Engineer: The target is a Limimaricola protein annotated as polyketide cyclase / dehydrase and lipid transport, possibly just one domain of it.

Target sequence: MELTTRQPVAAPRDFVFAQASDFDAFERLALRRGIAVDTRGAGTARGWGAEVPIMGRTRRIEADLQRYDAPEGYEVLGRVSGVEVLVRVEVSAAAEGAALGLSVRLGAQGMTGKMALQPLALMRGSLESRMAAKLEGYAREIEARWARSRATA

Starting minibinder: KLIFELTEEELERFFDLLEKAERLDDEADFNNNPMFIFLSVFKFIAAVDQFVEEVKRERAERADDE

Computed backbone of the complex, before any changes:
């Protein structure tokens, strides 16, 4: 099962990639918001673990940076129980700036993962719509950051 | 072929889970970094996994009672 979404961004490719790949900012913001994220490694050999409350239980999420190709994109491989999740961020040049793409590929790890993927497949359209809305909001935020950086340069 | 079939009641519970998860996401600010979008997807997957585990447990309990 694969979900994909894409947004134009009125900002240079290098700027968009720098924003989208700022893992240090992600880690700082998570800490400030009280999200229990621990980190492993450094630079482009990074991994994360997160403990998140889900309906009265604490669940563990693991993720590792697998590919990092500045300024083109990166991949993160996540694991949630029996579900393996490959997230790809892609940044391409476009006539009016850049295009920012996000894709999520879900794979099963044994029978436990296969059982979880069935109800997830029922929600594919909803999940993709939610991702698209969030990426659109982020794309507008990048554009605002770019405009502010020009005004203060 | 479906591996895990939901009853009508279980399917209704699943859609209720989705609605609650969507409300929680709407209360969070994810506009700062795509890694937060990623975290949101992982949280939803974890919620679905927990729902599946609950259904499995309930079905096992009914089988033992028979």

Analyst: All structures and shifts in binding discussed here are computed predictions, with no measurement to confirm them.

Engineer: What do the binder mutations Phe42Leu and Ile45Val do?

Analyst: Together they are predicted to improve binding, and this candidate becomes the incumbent. Both sit in the binder's second helix, facing target strands. Leu42 keeps the ring's contacts with target Ile61, Gly78, Val80 and Val85, while Val45 still meets target Val80 and Val83. Smaller hydrophobic side chains may fit more comfortably here, though neither change is isolated.

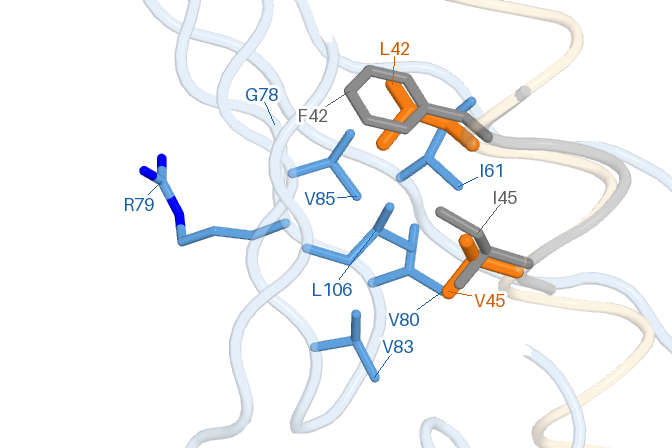
Phe42Leu and Ile45Val near target Ile61, Val80 and Val83, with old side chains gray, new ones orange and target residues blue. Each close-up shows one of several predicted models, with close polar atoms joined by dashes; the discussion ignores those that don't recur across predictions.

Engineer: What about Leu39Phe with Val45Ile?

Analyst: Computed binding goes down. Phe39 rests against target Phe26 and Ile61, where leucine made little contact, and Ile45 finds the same partners as valine. Binder Gln50 loses its hydrogen bond to target Arg59. The added bulk may shift the helix.

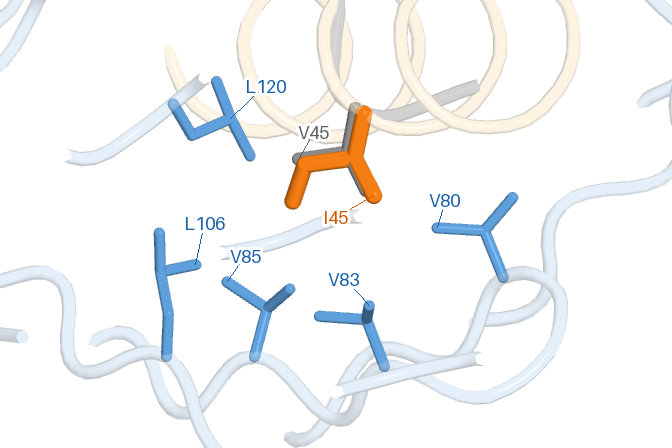
Val45Ile beside target Val80, Val83 and Val85.

Engineer: And Phe36Met with Val52Ile?

Analyst: Predicted binding is about the same, so the incumbent stays. Met36 covers target Phe26, Leu29 and Ala30 as the ring did, and also reaches Arg33. Ile52, like valine, lies against target Met115. Both sites seem to accept another hydrophobic shape.

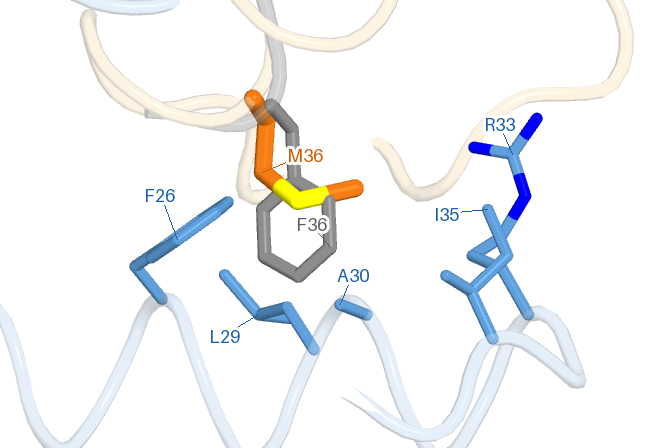
Phe36Met with target Phe26, Leu29, Ala30 and Arg33.

Engineer: How do Pro34Val, Phe38Leu and Val52Phe fare?

Analyst: The modelled interface deteriorates. Val34 retains target Ala20 and Tyr138, and Leu38 retains target Val76 and Val87. The larger Phe52 leaves target Met115 for Pro119, while binder Leu42 loses target Val80. The packing shifts, but no single mutation can be blamed.

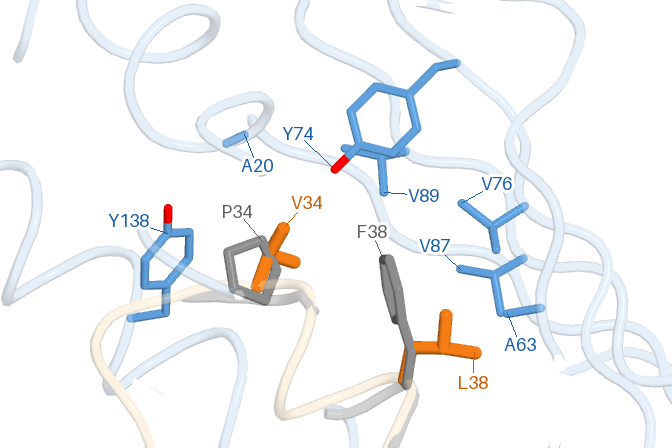
Phe38Leu and Pro34Val among target Ala20, Val76, Val87 and Tyr138.

Engineer: What happens with Asn31Pro alone?

Analyst: It is expected to enhance affinity, and the candidate takes over as incumbent. In the loop between the binder's helices, Asn31 touched target Glu141 and made a backbone hydrogen bond to Arg145. Pro31 gives those up and only grazes target Leu29 and Arg33, while binder Glu22 trades a salt bridge with target Arg130 for a hydrogen bond to Ser126. Proline restricts the backbone, so it may favor a better-fitting loop shape.

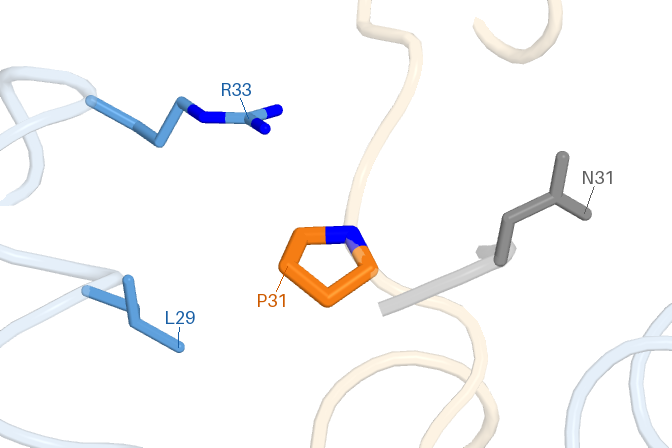
Asn31Pro near target Leu29 and Arg33, with the old binder laid onto the new pose.

Engineer: What follows from Asp25Gln, Phe44Lys and Gln50Ala?

Analyst: They are predicted to impair binding. Asp25, in the binder's first helix, formed salt bridges with target Arg130 and Lys134, which neutral glutamine cannot. Lys44 keeps target Leu127 but loses Met123, placing a charge by hydrophobic residues. Ala50 touches target Met55 but drops glutamine's hydrogen bonds to Arg59 and the backbone of Ile54 and Met55. Any of these could contribute.

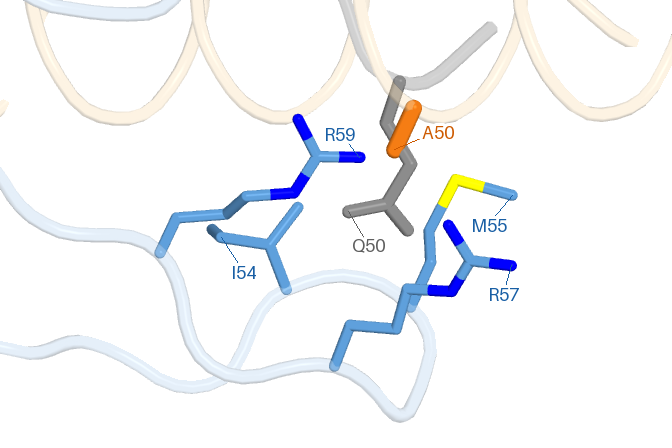
Gln50Ala near target Ile54, Met55, Arg57 and Arg59.

Engineer: How about Glu19Arg and Lys56Arg?

Analyst: Computed binding holds roughly level, and neither is kept. Binder position 19 has no lasting target contact with either charge, and Arg56 leans on target Met115 just as lysine did.

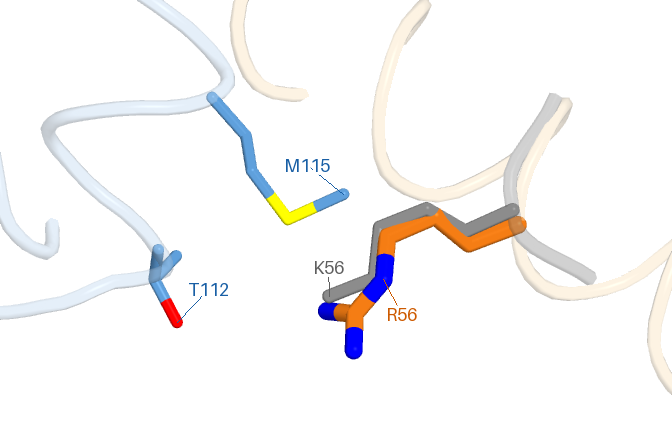
Lys56Arg beside target Thr112 and Met115.

Engineer: And Lys43Ile by itself?

Analyst: Expected affinity is essentially unchanged, leaving the incumbent in place. Both side chains touch target Ile54, which suggests that this contact needs some carbon surface but no positive charge.

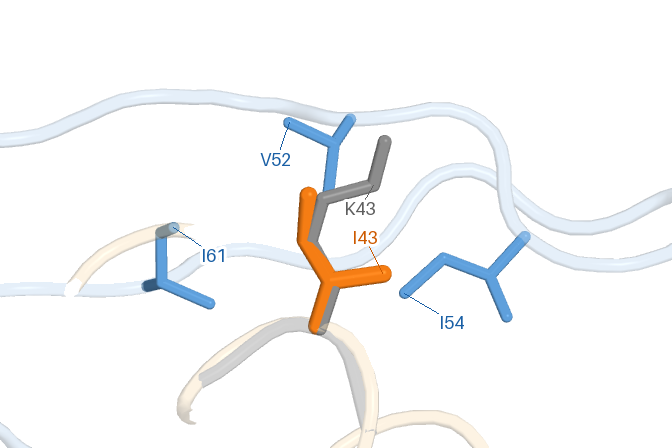
Lys43Ile with target Val52, Ile54 and Ile61.

Engineer: What comes of Phe14Tyr, Asp25Glu and Asn32Asp?

Analyst: The modelled interface deteriorates sharply. Tyr14 adds a hydrogen bond to the backbone of target Pro119, but Glu25, despite keeping its charge, loses the salt bridges to target Arg130 and Lys134. Asp32 leaves target Lys134 and Tyr138 and pairs with Arg33 instead. The lost bridges and rearranged loop are plausible causes.

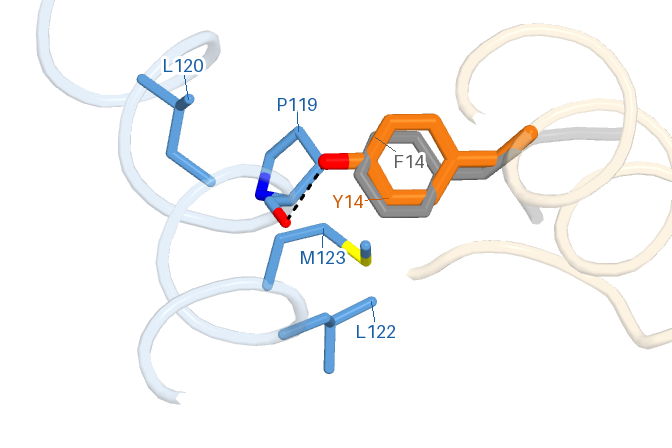
Phe14Tyr near target Pro119, Leu122 and Met123.

Engineer: Where do Glu8Pro, Leu18Phe and Phe38Leu lead?

Analyst: Computed binding goes up, and all three pass into the incumbent. Phe18, in the first helix, extends leucine's contact with target Met123 to Leu127, plausibly covering more hydrophobic surface. Leu38 holds target Val76, Val85 and Val87 while releasing Ala63 and Gly78. Position 8 makes no stable contact either way. The credit cannot be divided, and Phe38Leu also appeared in a less favorable candidate.

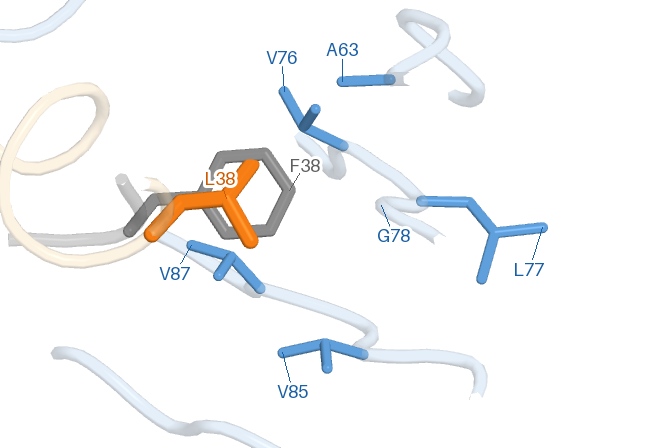
Phe38Leu among target Ala63, Val76, Gly78, Val85 and Val87.

Engineer: What of Leu38Asp, Leu42Ala and Glu53Tyr?

Analyst: They are expected to reduce affinity greatly. Asp38 only brushes the valines that leucine nestled against, and a charge is probably costly there. Of leucine's partners, Ala42 keeps only target Ile61. Tyr53 forfeits glutamate's salt bridge with target Arg57.

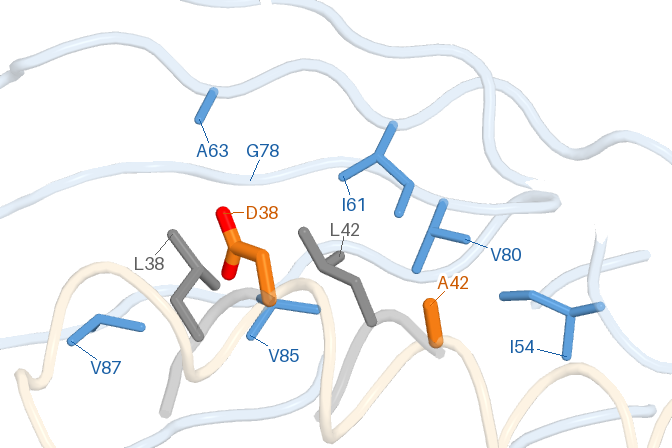
Leu42Ala and Leu38Asp facing target Ile61, Val80, Val85 and Val87.

Engineer: Does Glu5Lys alter anything?

Analyst: Predicted binding hardly moves, and the incumbent stands. This residue in the binder's opening loop just skims target Gln118 in either form, so its charge seems to matter little.

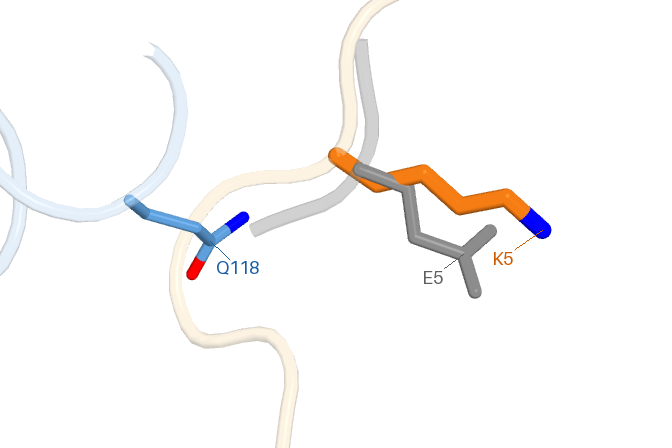
Glu5Lys next to target Gln118.

Engineer: How do Lys43Glu, Ala46Val and Ala47Tyr compare?

Analyst: The modelled interface is about as good as the incumbent's, so none is adopted. Glu43 still meets target Ile54. Val46 adds target Val80, and Tyr47 adds target Ile54, but binder Gln50 loses Ile54 packing and binder Leu24 loses target Met55. Gains and losses may cancel.

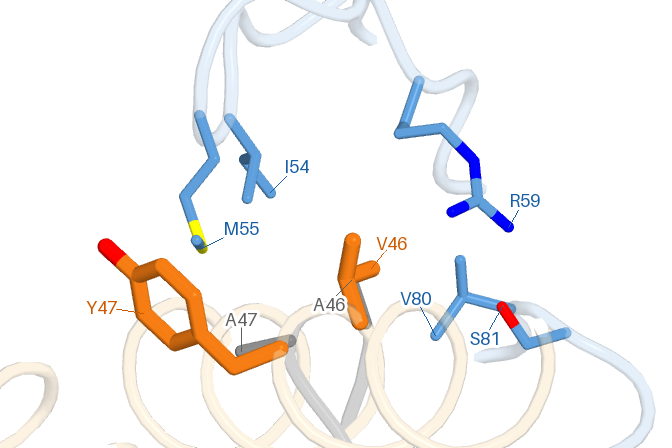
Ala46Val and Ala47Tyr by target Ile54, Met55, Arg59 and Val80.

Engineer: And Phe14Tyr with Gln50Ile?

Analyst: Computed binding stays about where it was, and the incumbent remains. Tyr14 keeps the ring's packing and hydrogen-bonds to the backbone of target Pro119 and Leu120. Ile50 still contacts target Ile54, Arg57 and Arg59, but without glutamine's hydrogen bonds. This could be an even trade.

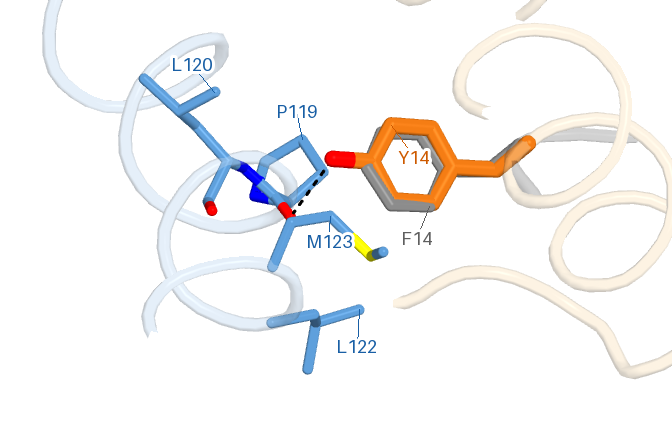
Phe14Tyr with target Pro119, Leu120, Leu122 and Met123.

Engineer: What does Val45Lys do alone?

Analyst: It is predicted to impair binding. Lysine leaves target Val80, keeps Val83, and stretches to Leu106, Leu120 and a backbone hydrogen bond with Gly107. Binder Ile3 also loses its hold on the target. One hydrogen bond probably cannot repay putting a long, charged side chain in this hydrophobic spot.

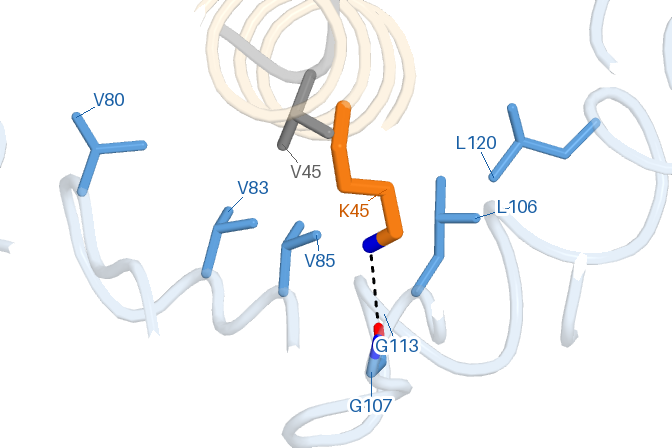
Val45Lys among target Val80, Val83, Leu106, Gly107 and Leu120.

Engineer: How about Val45Thr with Val48Met?

Analyst: Computed binding goes down. Thr45 resembles valine in shape but is more polar, and retains target Val83 without Val80. Met48 keeps target Pro119 and Leu120 but loses Ala116. Compact hydrophobic residues may suit both sites, though their effects are not separated.

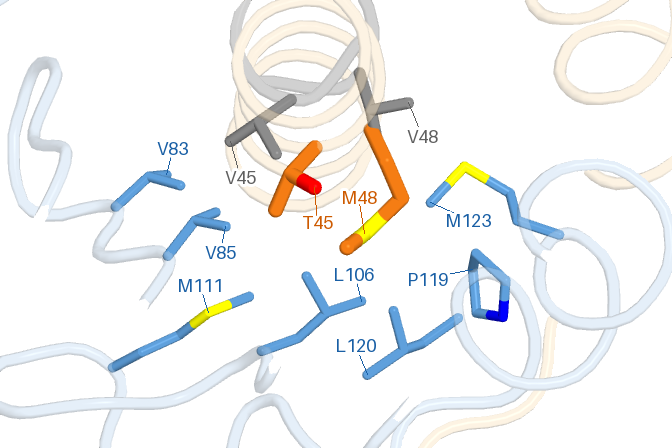
Val45Thr and Val48Met near target Val83, Pro119 and Leu120.

Engineer: What about Phe14Tyr, Lys43Thr and Gln50Ala?

Analyst: Expected affinity is little changed, and none is carried forward. Tyr14 again bonds to the backbone of target Pro119, Thr43 keeps target Ile54, and Ala50 exchanges glutamine's contacts for target Met55. Since Phe14Tyr and Gln50Ala are tolerated here, their companion mutations look the likelier causes of the earlier declines.

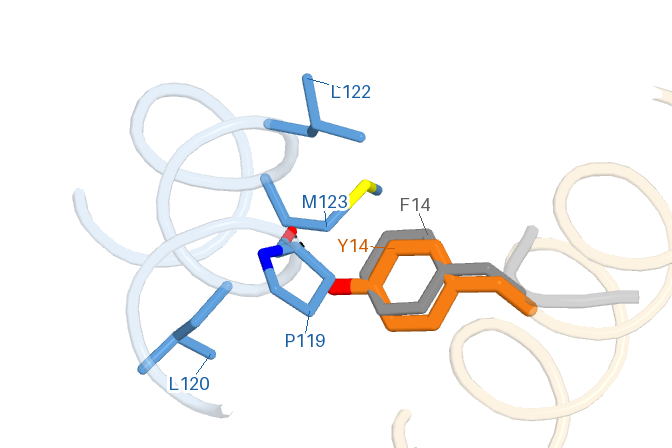
Phe14Tyr alongside target Pro119, Leu122 and Met123.

Engineer: What results from Phe4Leu, Pro31Glu and Val41Leu?

Analyst: The modelled interface comes out about even, so the incumbent holds. Leu4 preserves the contact with target Met115 and the backbone hydrogen bond to Gln118. Glu31 keeps target Leu29 but not Arg33, and Leu41 keeps target Val104 but not Val85. Proline is apparently not essential at 31, so its earlier benefit may have come partly from removing asparagine.

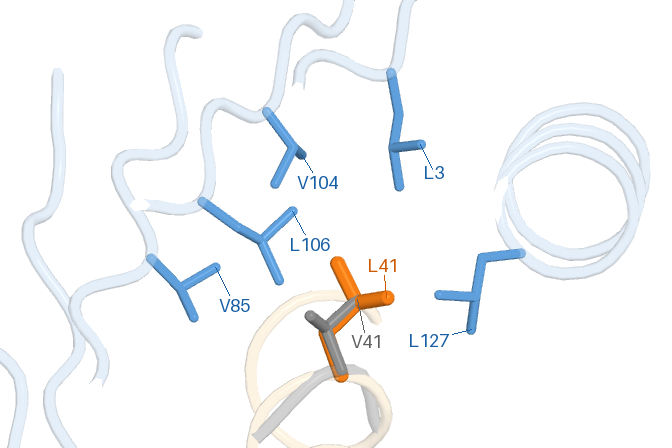
Val41Leu near target Val85, Val104 and Leu106.

Engineer: And Met35Lys with Ala46Gly?

Analyst: Computed binding goes down steeply. Met35 was tucked against target Phe23, Phe26, Trp48 and Val76, whereas Lys35 abandons that largely aromatic pocket and lies near the like charge of target Arg145. Gly46 keeps the backbone hydrogen bond to target Arg59 but loses alanine's packing, and may loosen the helix. The emptied pocket is a likely cause, though not an isolated one.

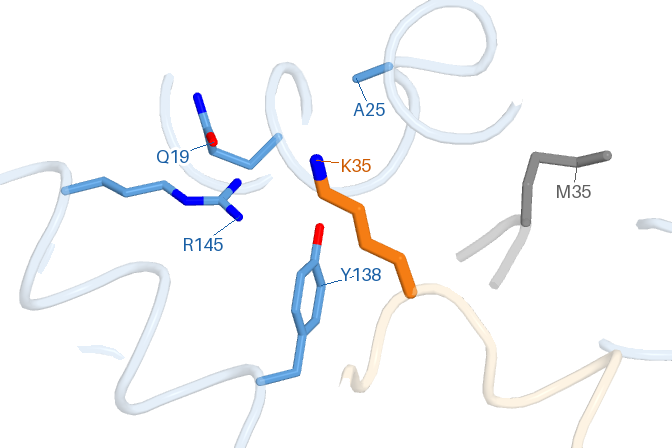
Met35Lys near target Tyr138 and Arg145, with the old binder laid onto the new pose.

Engineer: Which design is best overall?

Analyst: The one carrying Glu8Pro, Leu18Phe, Asn31Pro, Phe38Leu, Phe42Leu and Ile45Val. It is predicted to bind far better than the start, with a confidently modelled interface.

Its sequence is: KLIFELTPEELERFFDLFEKAERLDDEADFPNNPMFILLSVLKFVAAVDQFVEEVKRERAERADDE

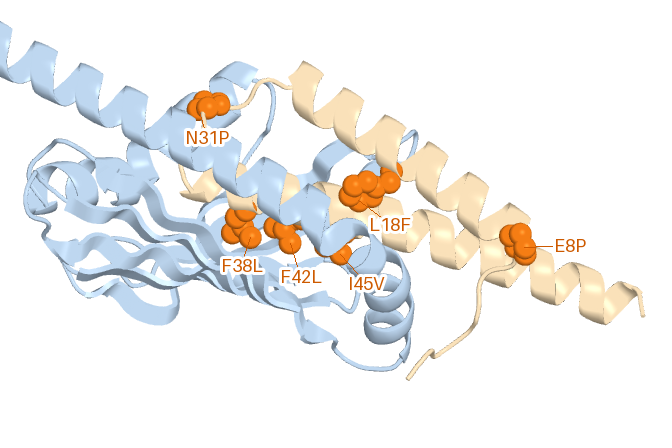
The final complex, with the target pale blue, the binder pale orange and side chains that differ from the start as orange spheres.

Engineer: So what does this target want from a binder?

Analyst: The predictions favor a hydrophobic face on the binder's second helix: methionine at 35 in the aromatic pocket, leucines at 38 and 42 against the target's strands, and compact valines at 45 and 48. On the first helix, they favor aromatic rings at 14 and 18 over target Met123, and aspartate at 25 paired with target Arg130 and Lys134. In the connecting loop, proline is preferred to asparagine at 31. Binder positions 5, 19, 43 and 50 appear permissive.

The predictions argue against lysine at 45 and, less directly because mutations came together, against charges at 35, 38 or 44, shrinking 42 to alanine, large rings at 39 or 52, and losing the salt bridges at 25.